Scientist: The surface this antibody Fv covers is largely a helix and the loop after it, mixing arginines with aromatic side chains. It belongs to a KTSC domain-containing protein from Sphingomonadaceae.

The target sequence is: MPSSVIRRFDYDERDQRLDIEFVSGNRYSYHQVPARIATALRAATSKGSFFNRRIRDHFAFTRREAD

The starting Fv is: VH: QVQLVQSGAEVKKPGSSVKVSCKASGGSIRDLLISWVRQAPGQGLEWMGWIDPYVEKTNYAQKFQGRVIITADESSNTAYMELNSLKSEDTAVYYCAKNYLGSDDDDYFDDGIRFDIWGQGTMVTVSS VL: DIVLTQTPLSLPVSLGDQASISCRSSQSVVDIFGYTYLHWYLQKPGQSPKLLIYKVSDRYSGVPDRFSGSGSGTDFTLKISRVEAEDLGVYFCSQYYGGLRNTFGAGTKLELK

Computed backbone of the complex, before any changes:
Amino acid sequence: MPSSVIRRFDYDERDQRLDIEFVSGNRYSYHQVPARIATALRAATSKGSFFNRRIRDHFAFTRREAD
Amino acid sequence: QVQLVQSGAEVKKPGSSVKVSCKASGGSIRDLLISWVRQAPGQGLEWMGWIDPYVEKTNYAQKFQGRVIITADESSNTAYMELNSLKSEDTAVYYCAKNYLGSDDDDYFDDGIRFDIWGQGTMVTVSS
Amino acid sequence: DIVLTQTPLSLPVSLGDQASISCRSSQSVVDIFGYTYLHWYLQKPGQSPKLLIYKVSDRYSGVPDRFSGSGSGTDFTLKISRVEAEDLGVYFCSQYYGGLRNTFGAGTKLELK
């Protein structure tokens, strides 16, 4: 089920970086995210809930330019 | 529904270490994010760090980096905080506290980190 | 780190008084979703802290409606409309934003005159 808040995300395994675009158009990169966490996000029934509980406040992030 | 029960008070000499336990009930420690917060007598609260056993991550306050080790043991459903190279200024009550991790509701990101359940505290006294 | 400055540090009251406690942050504590990570805790004598108000104004489960939080930007306020004996203790504001670090204000002791 796609998230009503997360539009899309991509994971860069080499840099361990999780790039998320929210439905607002805002884009953020989360750093030092283990691959198994990105895999679990992909498999999650509720991606917004998983992000909120396991990623949001657990990893450092940088803001990317919104479109 | 989650409860956190801590180990008993300790008296330690400078230069030694202490390891305080925090046993969870009403939920699996794997599903909890556990913080440690201390309070010196008559002083305010000082965050030391947290552990998230699910993501296998610890996060330490800079002041304690290199001296604190926070661990969790799923088989005993217990988190631990070990503080090394104790000094007299480490005399404090040490609390474990559960961070709220957010709701199951996918539409809302209004659930920020906060300490919703606290252990009873463990007094650690460091004296010569 | 974000510094939280509480005033006053001591607030003597009579039962039934209105009480007001200030918390000022050194910088914005608004997250990427526009929510403010500013919380209030009450520590009664001899007890662990307890969550009272989260995200500026939301009361935690079981907290009476005589407690209210408000504020925006860097200035935040906790109010008690009519102080009761069980409200005495030390109030702490806290934040969690940017750099994955919690900080607390120094506390405000609510005590009888």

Colleague: The structures are computed rather than measured, as is every verdict on whether a mutation helps, harms or preserves binding. Binder residues are marked VH or VL and numbered sequentially along each chain; unmarked residues are the target's. Each mutant is built on and compared with the template, our best design so far.

Scientist: VL Tyr37 hydrogen-bonds to Arg56 and Asp57 and rests against the latter. What happens to binding with VL Tyr37Gln?

Colleague: It is predicted to stay level, so the template stands. The glutamine makes no lasting contact, but VL Tyr97 now meets Phe61, which may offset the loss.

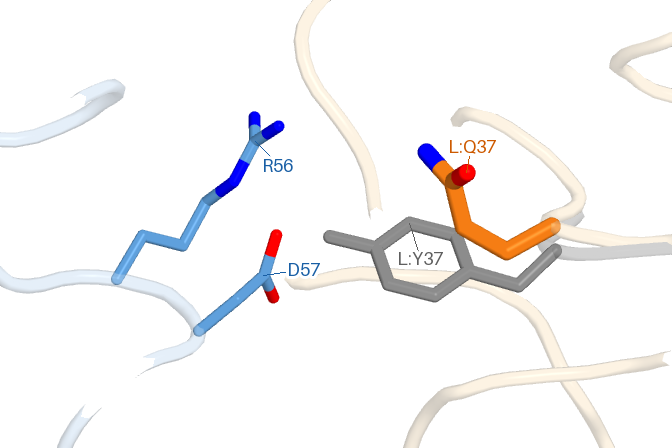
VL Tyr37Gln near Arg56 and Asp57, with the old side chain gray, the new one orange and target residues blue. Only one of the repeated predictions is pictured each time, with dashes for its possible hydrogen bonds; some don't hold up in repeat predictions, and the text doesn't count them.

Scientist: VH Phe109, in CDR-H3, lies against Gly48, Phe51 and Asn52, with a backbone hydrogen bond to Arg56. What does VH Phe109Leu do to affinity?

Colleague: It raises predicted affinity, and this mutant becomes the template. Leucine settles against Val5, Phe22 and Phe51, while VH Asp110 takes over the bond to Arg56. The smaller side chain may fit that hydrophobic patch more easily.

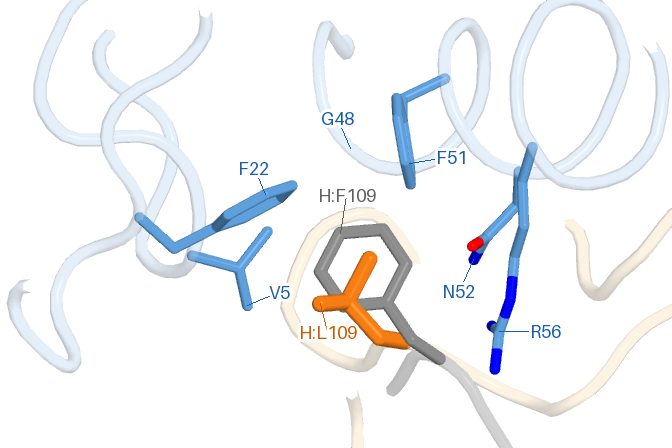
VH Phe109Leu with Val5, Phe22, Gly48, Phe51, Asn52 and Arg56.

Scientist: VH Asp52, in CDR-H2, touches His58 and hydrogen-bonds to it. Is VH Asp52Thr an improvement?

Colleague: No, it is predicted to be a large step backward, and is dropped. No reliable pose emerges, so there are no contacts to interpret. Threonine branches close to the backbone, which might crowd this spot.

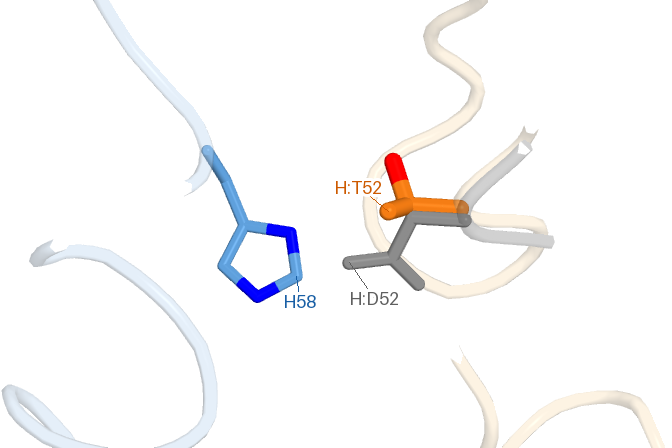
VH Asp52Thr beside His58.

Scientist: VH Asp107, in CDR-H3, only grazes Ser4 and Val5. How does binding respond to VH Asp107Pro?

Colleague: It is expected to deteriorate, so aspartate stays. Proline itself makes little contact, but VH Asp106 loses its hydrogen bond to Ser46, and VH Leu109 leaves Val5. Proline's constrained backbone probably reshapes the loop and displaces its neighbours.

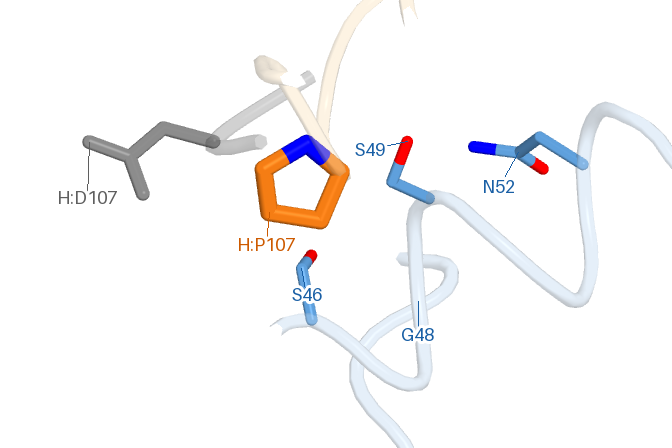
VH Asp107Pro near Ser46, Gly48, Ser49 and Asn52, with the old binder laid onto the new pose.

Scientist: Back at VH Asp52, with its hydrogen bond to His58, what does VH Asp52Ser do to affinity?

Colleague: Computed affinity is about the same, and the template is unchanged. Serine keeps that bond, and VH Val55 gains contact with Arg54 and His58, although VL Asp31 loses its salt bridge to Arg56. A small, polar side chain without threonine's branch seems sufficient, even uncharged.

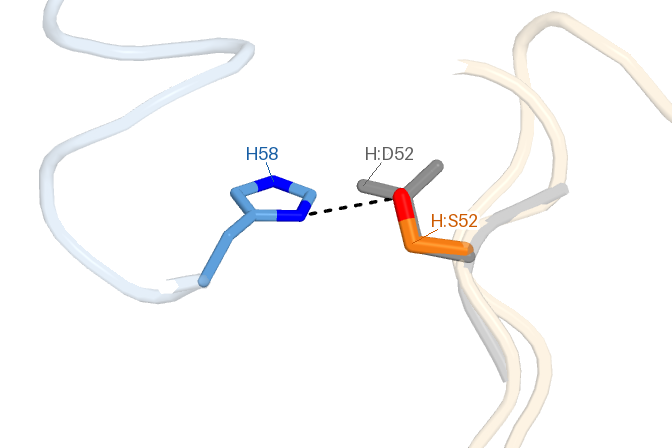
VH Asp52Ser beside His58.

Scientist: VH Ile113, in CDR-H3, leans on Asp57. Does VH Ile113Arg improve on the template?

Colleague: Yes, it is a predicted improvement and is carried forward. Arginine hydrogen-bonds to His58 and to the backbone of Asn52 and Arg56, while VH Asp52 gains a salt bridge to Arg54. A long hydrogen-bond donor likely suits this polar stretch better than a hydrocarbon does.

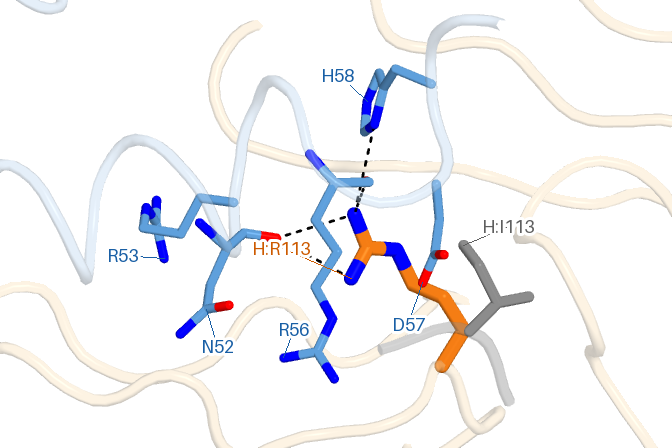
VH Ile113Arg with Asn52, Arg53, Arg56, Asp57 and His58.

Scientist: VH Arg30, in CDR-H1, sits near another positive charge, Arg36. What happens to binding with VH Arg30Gly?

Colleague: Modelled binding holds steady, so arginine remains. Glycine merely brushes Arg54. Any repulsion it relieves is perhaps too weak to matter.

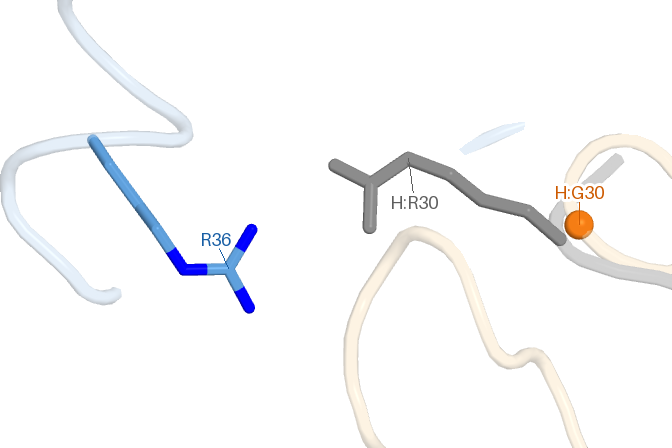
VH Arg30Gly near Arg36.

Scientist: VH Asp52 now engages both Arg54 and His58. How does VH Asp52Trp affect affinity?

Colleague: It sharply reduces predicted affinity and is discarded. The complex has no trustworthy pose, so the cause is uncertain. Still, with serine tolerated and threonine and tryptophan not, limited room is a reasonable inference.

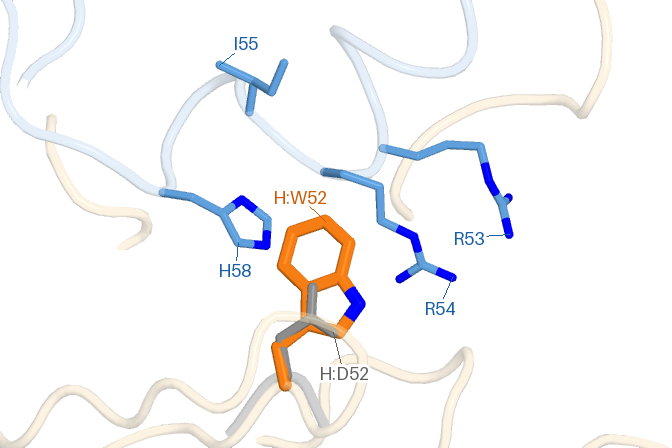
VH Asp52Trp laid onto the earlier design's pose, with Arg53, Arg54, Ile55 and His58.

Scientist: VL Tyr96, in CDR-L3, hardly reaches Asp57 in this template. Is VL Tyr96Arg an improvement?

Colleague: No, it is predicted to be on par, and tyrosine stays. The arginine forms a salt bridge with Asp57 but also approaches Arg56, so attraction and repulsion may cancel.

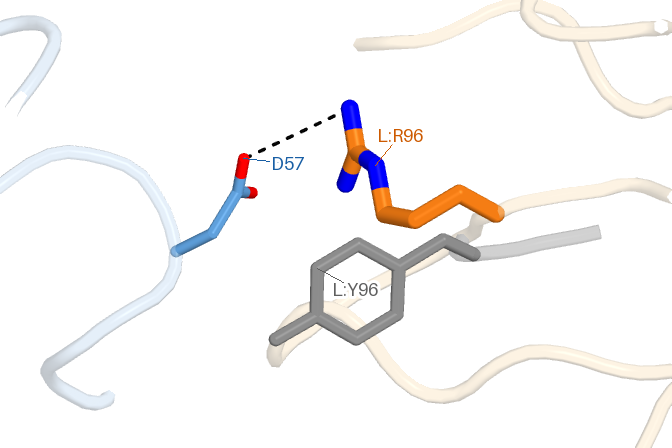
VL Tyr96Arg beside Asp57.

Scientist: In the same loop, VL Gly99 has only glancing contact with Asp57. What becomes of binding with VL Gly99Tyr?

Colleague: It is expected to improve, making this the template. Tyrosine lies against Asp57 and Ala60 and makes a backbone hydrogen bond to Asp57. VH Leu109 and VH Arg113 also gain contacts with Asn52. The ring plausibly covers surface that glycine leaves bare.

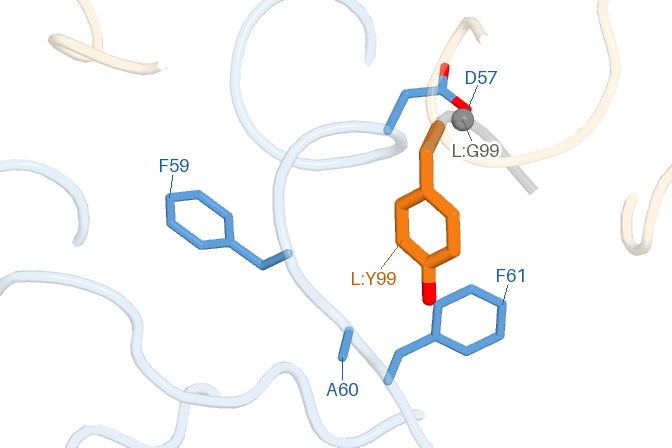
VL Gly99Tyr with Asp57, Phe59, Ala60 and Phe61.

Scientist: VH Val55, in CDR-H2, nestles among Ile37, Arg54, His58 and Phe59, with a backbone hydrogen bond to Arg36. What does VH Val55Asp do to affinity?

Colleague: It lowers computed affinity, so valine is kept. Aspartate only hydrogen-bonds to His58, and the salt bridges from VH Asp31 to Arg54 and from VH Glu56 to Arg36 disappear. Despite the arginines nearby, this niche appears to need nonpolar packing, and partly burying a charge is costly.

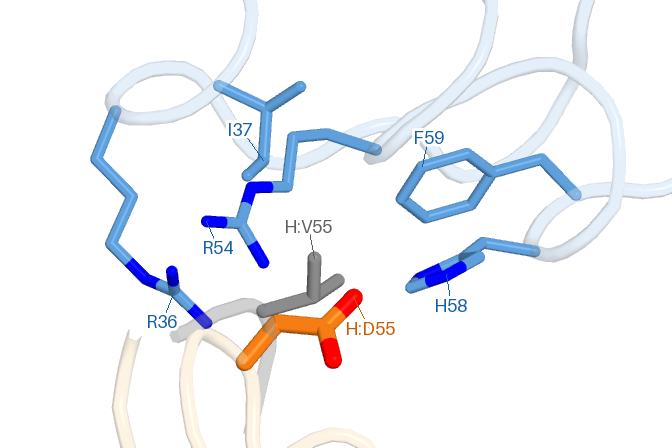
VH Val55Asp with Arg36, Ile37, Arg54, His58 and Phe59.

Scientist: VL Tyr99 covers Asp57 and Ala60. Does VL Tyr99Val do better?

Colleague: No, the prediction is a step backward, and the template stands. Valine touches Asp57 but loses Ala60 and the backbone hydrogen bond. VH Lys57 also loses its bond to the His58 backbone. Valine may lack the reach or shape to replace the ring.

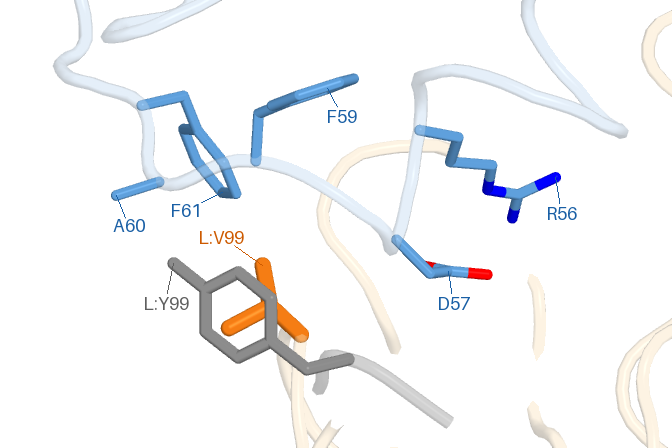
VL Tyr99Val with Arg56, Asp57, Phe59, Ala60 and Phe61.

Scientist: Starting from that same tyrosine on Asp57 and Ala60, what happens with VL Tyr99Ile?

Colleague: Binding is predicted to weaken, so tyrosine stays. Isoleucine touches the whole stretch from Asp57 to Ala60, yet the same hydrogen bonds vanish as with valine. Both side chains branch near the backbone, which may disturb the local geometry in a way that wider contact cannot repay.

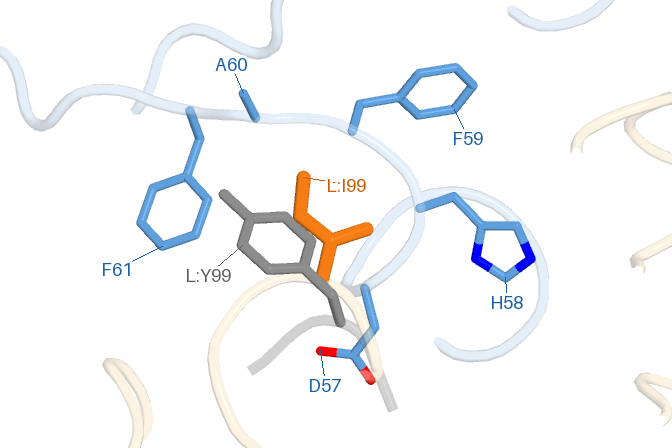
VL Tyr99Ile with Asp57, His58, Phe59, Ala60 and Phe61.

Scientist: VH Asp107 now skims Ser3, Ser4 and Val5. What does VH Asp107Lys do to affinity?

Colleague: It leaves predicted affinity about where it is, and is not adopted. Lysine likewise only skims Ser4 and Val5. Tolerance of a reversed charge suggests that proline's problem here is backbone shape.

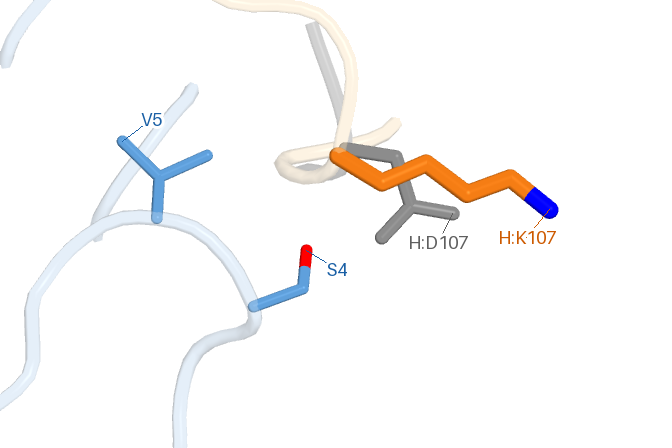
VH Asp107Lys near Ser4 and Val5.

Scientist: VH Arg113 currently hydrogen-bonds to Asn52, forms a salt bridge with Asp57 and lies against Arg56 despite their like charges. Is VH Arg113Glu an improvement?

Colleague: No, modelled binding is worse, and arginine is retained. Glutamate finds no stable contact, and VH Leu101 loses its backbone hydrogen bond to Asn52. Glutamate is shorter, cannot donate arginine's hydrogen bonds and is probably repelled by Asp57.

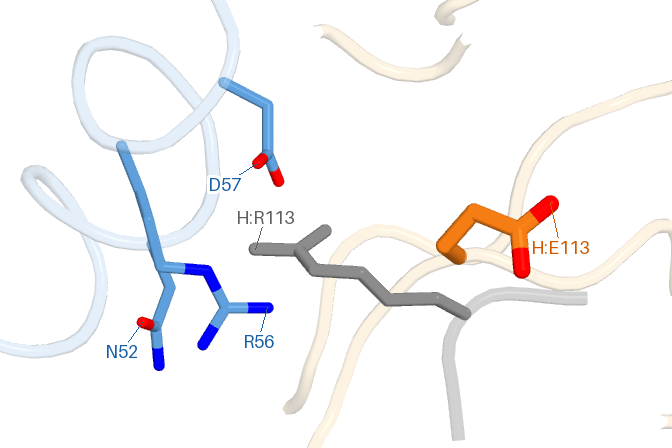
VH Arg113Glu with Asn52, Arg56 and Asp57.

Scientist: Besides that bond to Asn52, VH Leu101 in CDR-H3 rests on Arg53. How does binding fare with VH Leu101Gln?

Colleague: It is expected to stay level, so leucine remains. Glutamine only brushes Arg53 and Arg54, but VH Tyr108 picks up a backbone hydrogen bond to Asn52, possibly compensating.

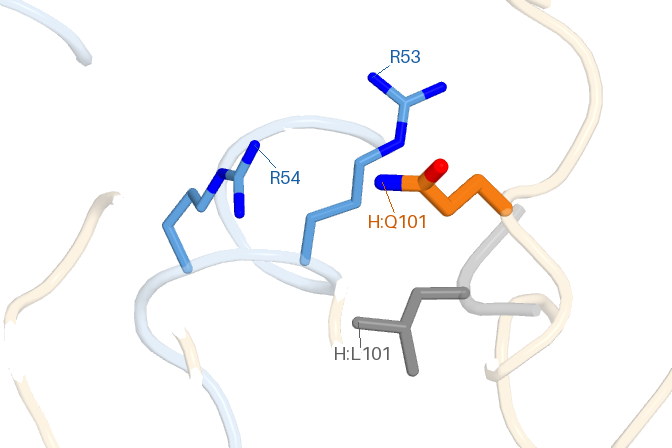
VH Leu101Gln near Arg53 and Arg54, with the old binder laid onto the new pose.

Scientist: Which design comes out best overall?

Colleague: The one carrying VH Phe109Leu, VH Ile113Arg and VL Gly99Tyr. It is predicted to bind far better than the starting Fv, and its interface is modelled with confidence.

Its sequence is: VH: QVQLVQSGAEVKKPGSSVKVSCKASGGSIRDLLISWVRQAPGQGLEWMGWIDPYVEKTNYAQKFQGRVIITADESSNTAYMELNSLKSEDTAVYYCAKNYLGSDDDDYLDDGRRFDIWGQGTMVTVSS VL: DIVLTQTPLSLPVSLGDQASISCRSSQSVVDIFGYTYLHWYLQKPGQSPKLLIYKVSDRYSGVPDRFSGSGSGTDFTLKISRVEAEDLGVYFCSQYYGYLRNTFGAGTKLELK

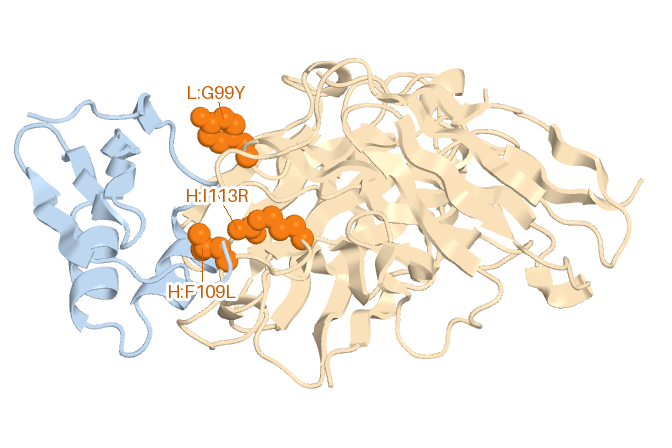
The whole final complex, with the target pale blue, the binder pale orange and the side chains that differ from the start as orange spheres.

Scientist: So what does this target want from a binder?

Colleague: The predictions favor a grip centred on Phe51 through Ala60. That means leucine over phenylalanine at VH 109 against Phe51, a long, positive hydrogen-bond donor at VH 113 for Asn52 and Asp57, and tyrosine at VL 99 across Asp57 and Ala60. Beside His58, they favor a small polar residue, aspartate or serine, at VH 52 and a nonpolar one at VH 55. Around these, acidic binder residues pair with Arg36, Arg53, Arg54 and Arg56.

Those arginines do not make negative charge welcome everywhere: the predictions disfavor it at VH 55 and VH 113. They also argue against threonine or great bulk at VH 52, valine or isoleucine at VL 99, and proline at VH 107, where even a residue with little contact of its own can unsettle its loop.